Substitutions in a nanobody designed against PCu(A)C

The target is the copper chaperone PCu(A)C: MLKKKLYFVLTILVTMLLACSKQAPEISITDNWVRATAEGQEVGAAYMTITSTSDTRLVKVESSASDSVEIHSMIMENGVMKMRMLEQLDLKANTPNKLAPGEFHLMLFDLKKPLKAGETVSFALHFKNQAGKESLVTVSSPILAEQP

The starting nanobody, numbered sequentially along its chain, is: QLQLQESGPGLVKPSETLSLTCTVSGGSITRGGAIWGWIRQPPGKGLEWIGHIFLPGDTFYNPSLENRVTISVDTSKNQFSLKLSSVTAADTAVYYCARSVILKGKEDPLKLDYRGQGTLVTVSS

All structures and binding effects described here are computed, and none has been measured in a laboratory.

What happens with valine in place of Glu107, a CDR3 residue whose backbone hydrogen-bonds to that of the target's Met85?

Result: Predicted binding is greatly reduced, and the starting design remains the parent. The mutant has no reliable bound pose. Valine can make the same backbone bond, so the contacts do not explain the loss.

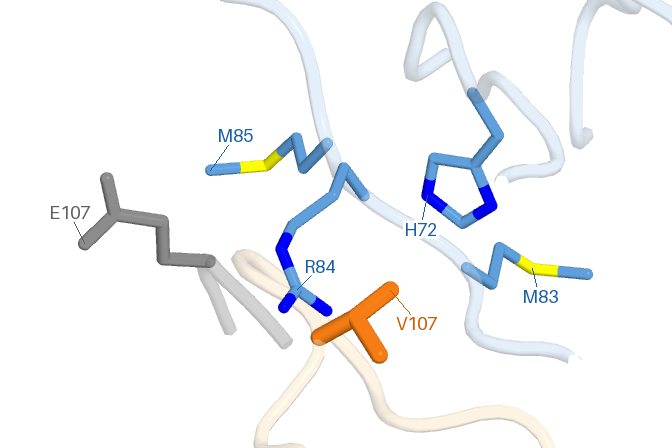
Valine (orange) in place of Glu107 (gray), overlaid on the parent's pose, with the target's His72, Met83, Arg84 and Met85 in blue. These views use one predicted model apiece and draw its polar contacts as dashes; the discussion ignores those that don't recur across predictions.

Lys104 in CDR3 lies against the target's Phe109 and forms a salt bridge with its Asp110. What does glycine in its place do?

Result: Computed binding goes down sharply, and the nanobody cannot be placed with confidence. Glycine offers neither lysine's hydrocarbon stem nor its positive tip, so it probably gives up both contacts while loosening the loop.

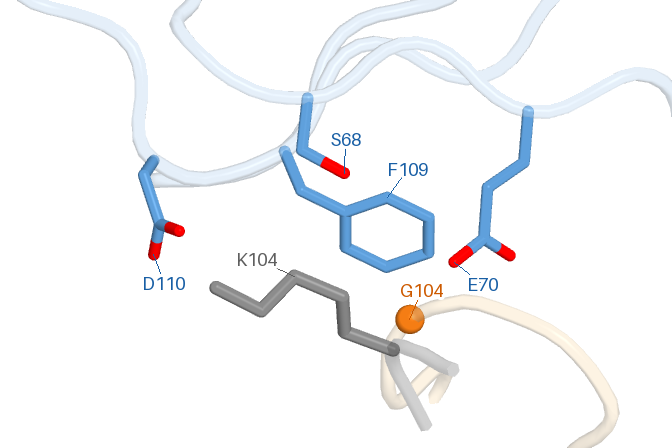
Glycine in place of Lys104, overlaid on the parent's pose near the target's Phe109 and Asp110.

What about lysine in place of Asp58, methionine in place of Lys106 and tyrosine in place of Asp108? On the target, Arg35 and Tyr47 bond with the first, Met85 grazes the second, and Arg84 pairs with the third.

Result: The predicted effect is strongly negative, with no dependable pose. Removing two salt bridges and putting a positive charge near the target's Arg35 are plausible causes, though they cannot be separated.

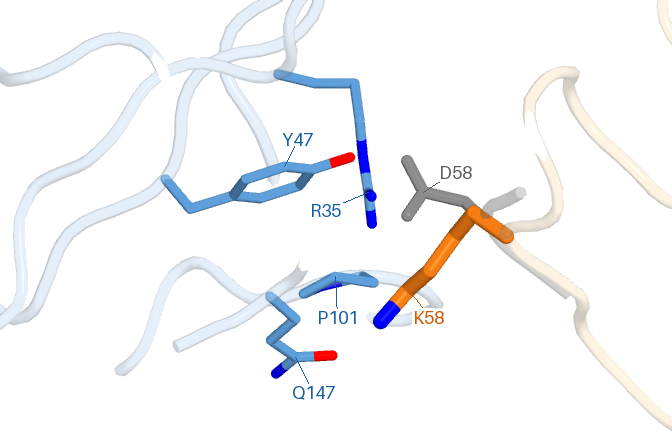
Lysine in place of Asp58, overlaid on the parent's pose near the target's Arg35 and Tyr47.

How does a mutant fare with leucine in place of Pro56, glycine in place of Lys106, proline in place of Glu107 and phenylalanine in place of Leu110? Pro56 rests on the target's Arg35 and Leu110 on its Met81, while the other two meet its Met85.

Result: Predicted binding is much reduced. Phe110 lies against the target's Met83, but Leu56 makes only glancing contact and Pro107 loses the backbone bond. Proline has no amide hydrogen and restricts the backbone, which may contribute.

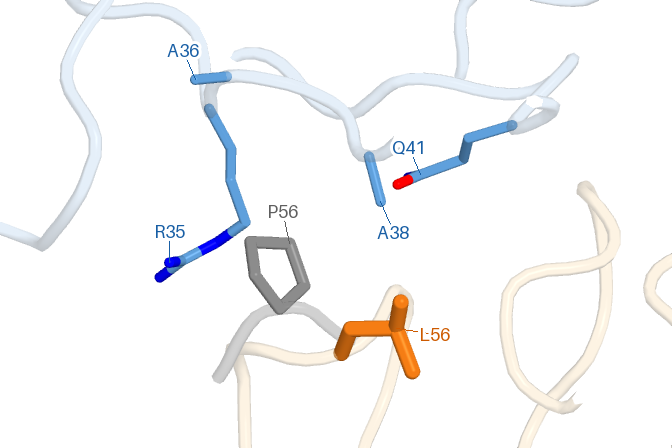
Leucine in place of Pro56, with the target's Arg35, Ala38 and Gln41.

What follows from leucine in place of Phe60, phenylalanine in place of Leu103 and alanine in place of Lys104? Phe60 covers the target's Met74, Pro101 and Gly102, Leu103 brushes its Glu70 and Phe109, and Lys104 holds its Phe109 and Asp110.

Result: Computed binding falls steeply, and no trustworthy pose emerges. Losing Lys104 could be enough, as the glycine mutant suggests, so little can be said about the other two substitutions.

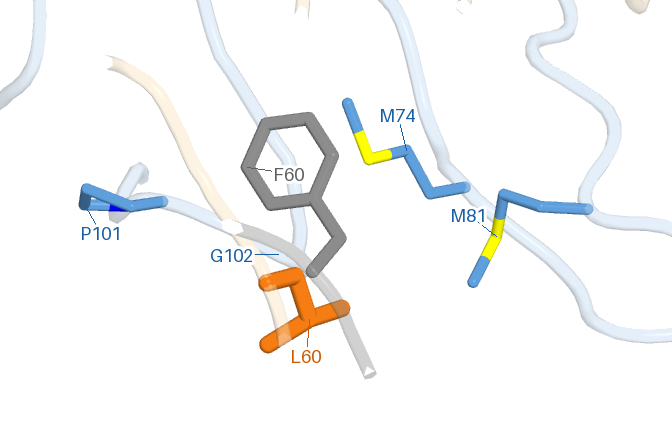
Leucine in place of Phe60, with the target's Met74, Met81, Pro101 and Gly102.

Next come leucine in place of Gly32, serine in place of Phe60, tryptophan in place of Ile102 and phenylalanine in place of Pro109. In the parent, Gly32 bonds to the target's Gly40 backbone, Phe60 covers its Met74, Ile102 meets its Met83, Met107 and Phe109, and Pro109 its His72, Met83 and Arg84. How does the interface respond?

Result: There is a large negative predicted effect, and the pose is uncertain. Three contact residues grow while an aromatic ring disappears, so both crowding and lost packing are possible.

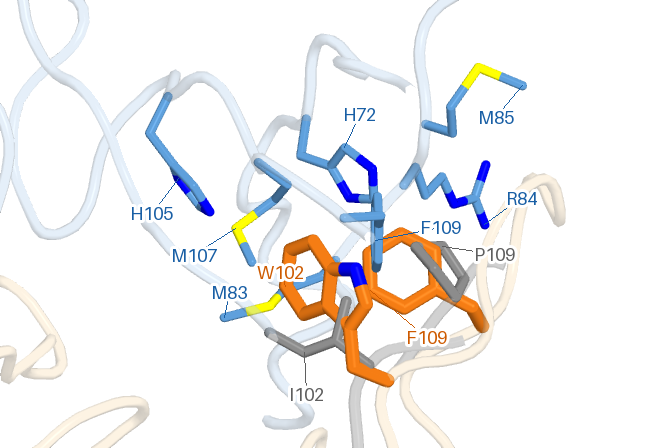
Tryptophan in place of Ile102 and phenylalanine in place of Pro109, with the target's His72, Met83, Met107 and Phe109.

What does glycine do in place of Glu107, the backbone partner of the target's Met85?

Result: Computed binding goes far down. Gly107 keeps no stable contact, and the nanobody's His52 leaves the target's Met81. Glycine's flexibility may make the backbone pairing harder to hold.

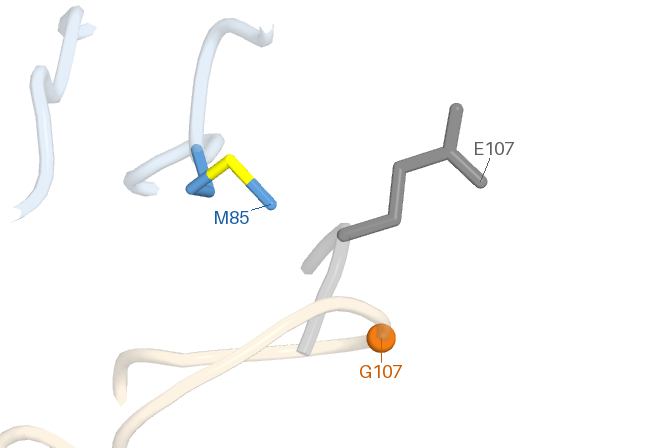
Glycine in place of Glu107, with the target's Met85.

What about valine in place of His52, methionine in place of Glu107, asparagine in place of Asp108 and valine in place of Leu110? His52 and Leu110 touch the target's Met81, Glu107 bonds to its Met85, and Asp108 pairs with its Arg84.

Result: Predicted binding is reduced, so the parent stays. The pose shifts, with Asn108 and Val110 bonding to the backbone of the target's Met83 and Met81. The nanobody's Gly32 and Trp49 lose their backbone bonds and the salt bridge at 108 goes, which may outweigh the gains.

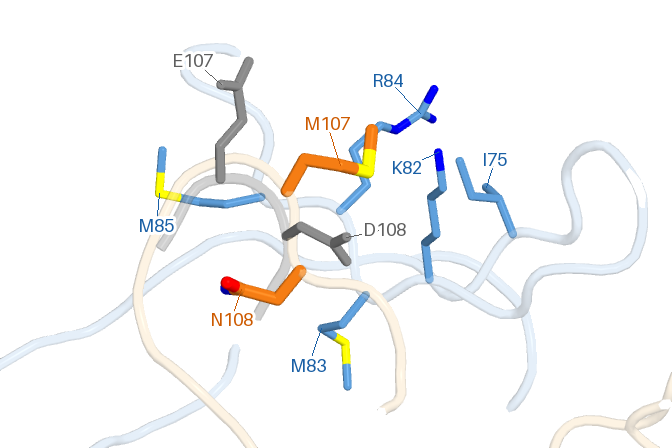
Methionine in place of Glu107 and asparagine in place of Asp108, with the target's Ile75, Lys82, Met83 and Arg84.

What comes of alanine in place of Gly33, tryptophan in place of Pro56, glutamate in place of Asp58 and valine in place of Glu107? Gly33 skims the target's Gln41 to Val43, Pro56 rests on its Arg35, Asp58 bonds to its Arg35 and Tyr47, and Glu107 to its Met85.

Result: Predicted binding is improved, and this mutant becomes the parent. In a shifted pose, Trp56 spreads over the target's Arg35, Val43, Gly44 and Ala45, while Ala33 meets its Val43. Glu58 loses the salt bridge but reaches the target's Pro101, Gly102 and His105, and Val107 pairs with its Met83 backbone. Broader packing probably helps, though no substitution can be credited alone. Valine at 107 is harmful by itself, so its effect appears to depend on its surroundings.

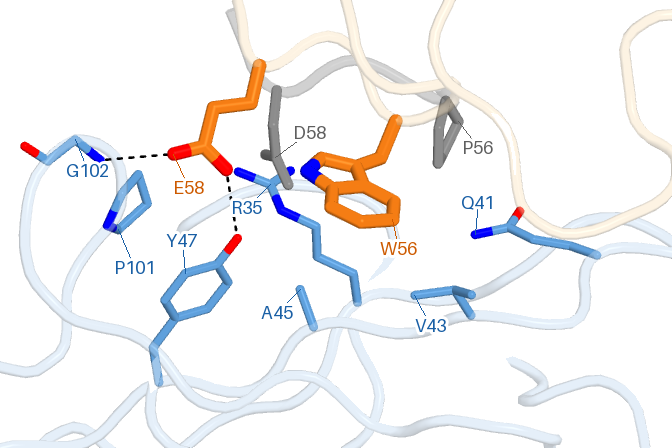
Tryptophan in place of Pro56 and glutamate in place of Asp58, with the target's Arg35, Val43, Tyr47 and Pro101.

How does this parent take glycine in place of Arg31, aspartate in place of Glu58 and glutamate in place of Lys106? Arg31 grazes the target's Gly40, Glu58 spans its Tyr47, Pro101, Gly102 and His105, and Lys106 brushes its His72, Met83 and Arg84.

Result: Predicted binding is essentially unchanged, and the parent is kept. Asp58 and Glu106 form salt bridges with the target's Arg35 and Arg84, but the shorter aspartate no longer reaches its Pro101, Gly102 or His105. Gains and losses may cancel.

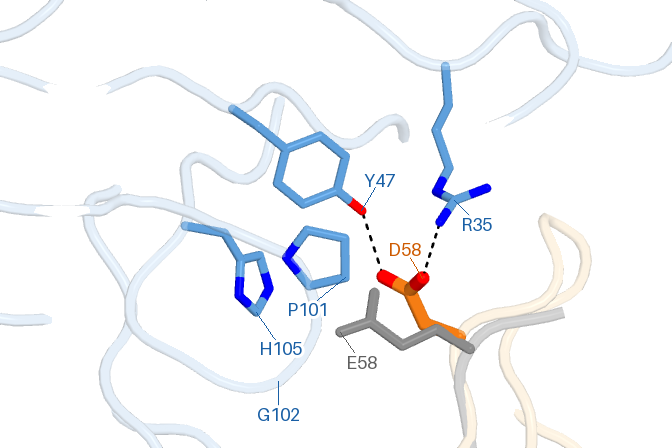
Aspartate in place of Glu58, with the target's Arg35, Tyr47, Pro101 and His105.

Ala33 touches the target's Val43, Ile102 its Val43 and Phe109, and Asp108 pairs with its Lys82. What happens with serine in place of Ala33, leucine in place of Ile102 and isoleucine in place of Asp108?

Result: Computed binding drops markedly. Ser33 keeps its contact, Leu102 moves to the target's Met83 and Met107, and Ile108 bonds to its Met83 backbone. The lost salt bridge and rearranged packing are both likely contributors.

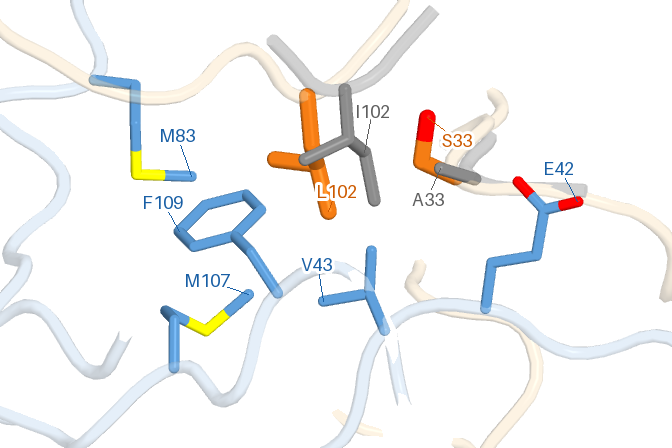
Leucine in place of Ile102 and serine in place of Ala33, with the target's Val43, Met83, Met107 and Phe109.

What about leucine in place of Thr30, methionine in place of Phe60 and asparagine in place of Gly105? Thr30 touches the target's Ala38 and bonds to its Glu39 and Gln41, Phe60 sits on its Met74, Met81 and Met83, and Gly105 bonds to its Glu70 and Met85.

Result: The predicted effect is negative. Leu30 and nearby Gly32 lose their hydrogen bonds, Met60 misses the target's Met83, and Asn105 lets go of its Met85. The cost may be spread across all three loops.

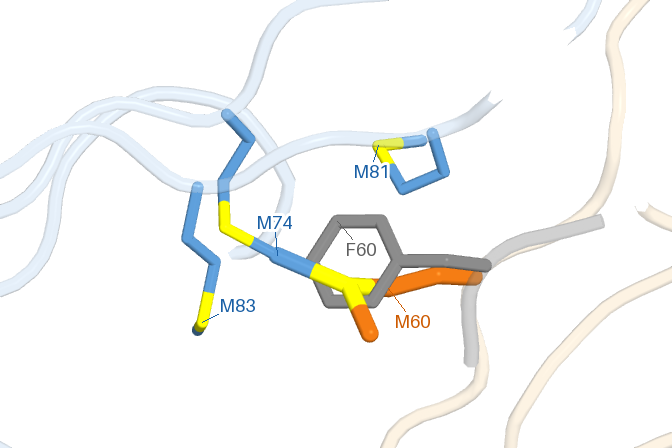
Methionine in place of Phe60, with the target's Met74, Met81 and Met83.

Lys106 only brushes the target's His72, Met83 and Arg84. What does glutamate in its place do alone?

Result: Computed binding goes up, giving a new parent. Glu106 forms a salt bridge with the target's Arg84, probably turning repulsion into attraction. This suggests that Gly31, Asp58 or both offset its benefit in the earlier mutant.

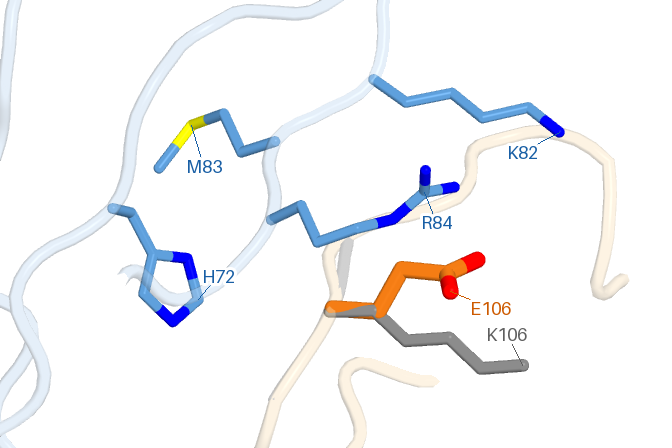
Glutamate in place of Lys106, with the target's His72, Met83 and Arg84.

What follows from proline in place of Trp56, aspartate in place of Glu58, lysine in place of Glu106 and serine in place of Val107? Trp56 covers the target's Arg35 and Val43 to Ala45, Glu58 bonds to its Tyr47, Gly102 and His105, Glu106 to its Arg84, and Val107 to its Met83.

Result: Predicted binding is reduced. The pose shifts toward the starting contacts, with Ser107 bonding to the target's Met85 and Asp58 to its Arg35. Proline's smaller footprint and the lost salt bridge at 106 probably contribute.

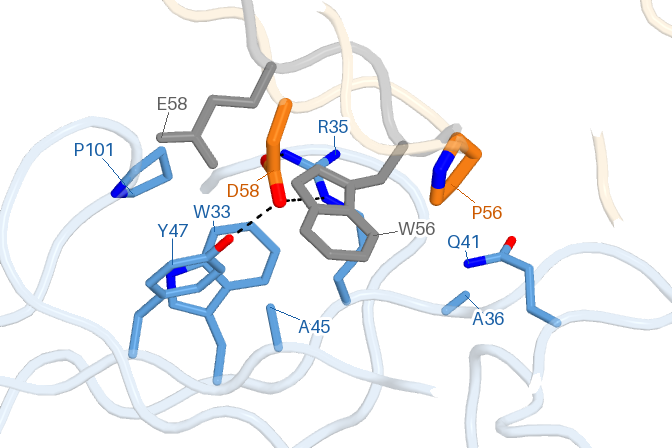
Aspartate in place of Glu58 and proline in place of Trp56, with the target's Arg35, Ala36, Ala45 and Tyr47.

How does a mutant fare with isoleucine in place of Leu55, tyrosine in place of Phe60 and isoleucine in place of Val101? Leu55 touches the target's Gln41, Phe60 its Met74, Met81 and Met83, and Val101 has no lasting contact.

Result: The predicted effect is positive, and all three substitutions are kept. Tyr60 retains the methionine contacts and adds a hydrogen bond to the target's Gly102 backbone. Glu58 gives up that partner and pairs with the target's Arg35, while Glu106 loses its salt bridge. Contacts at 55 and 101 stay the same, making the new hydroxyl a plausible but unisolated cause.

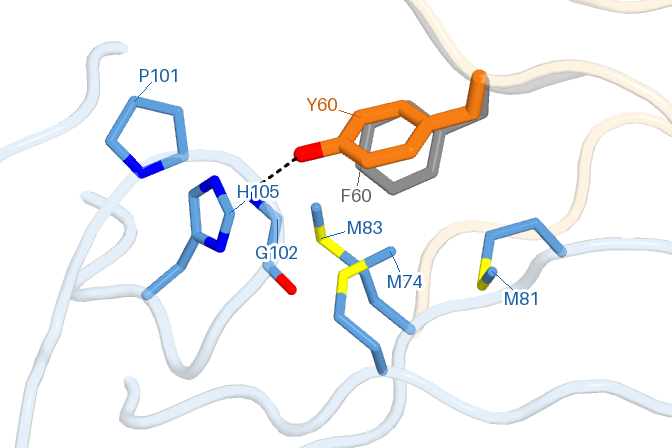
Tyrosine in place of Phe60, with the target's Met74, Met81, Met83 and Gly102.

This mutant is the best design overall, with predicted binding greatly improved over the start. It carries Ala33, Ile55, Trp56, Glu58, Tyr60, Ile101, Glu106 and Val107: QLQLQESGPGLVKPSETLSLTCTVSGGSITRGAAIWGWIRQPPGKGLEWIGHIFIWGETYYNPSLENRVTISVDTSKNQFSLKLSSVTAADTAVYYCARSIILKGEVDPLKLDYRGQGTLVTVSS

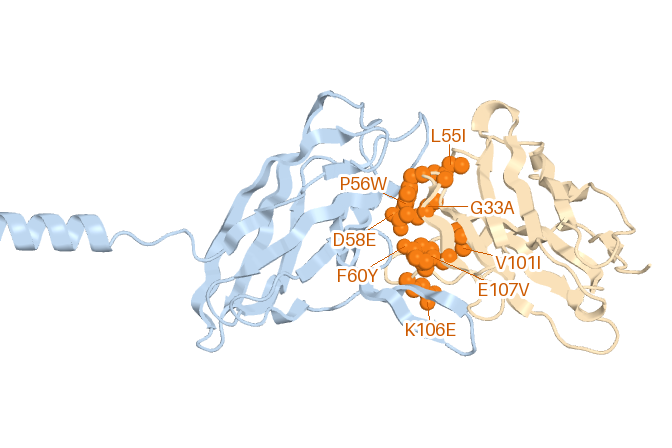
The final complex, with the target in pale blue, the nanobody in pale orange and the substituted side chains as orange spheres.

Against this target, the predictions favor a CDR2 with two aromatic rings and an acid. Tryptophan at 56 covers the target's Arg35 and Val43 to Ala45, tyrosine at 60 lies on its methionine cluster, and glutamate at 58 reaches its Arg35, Tyr47 and His105. In CDR1 they favor small residues, Thr30, Gly32 and Ala33, along the target's Ala38 to Val43.

In CDR3 they favor isoleucine at 102 and lysine at 104 against the target's Phe109, with the lysine also pairing with its Asp110. Gly105 and Val107 supply backbone bonds to the target's Met85 and Met83, and acids at 106 and 108 suit its Arg84 and Lys82, although the bridge from 106 does not persist.

The clearest things to avoid are removing the Lys104 side chain and putting glycine or valine at 107 alone in the starting design. Mutants lacking the ring at 60 or the acid at 58 or 108 also have reduced predicted binding, though each carries other substitutions too.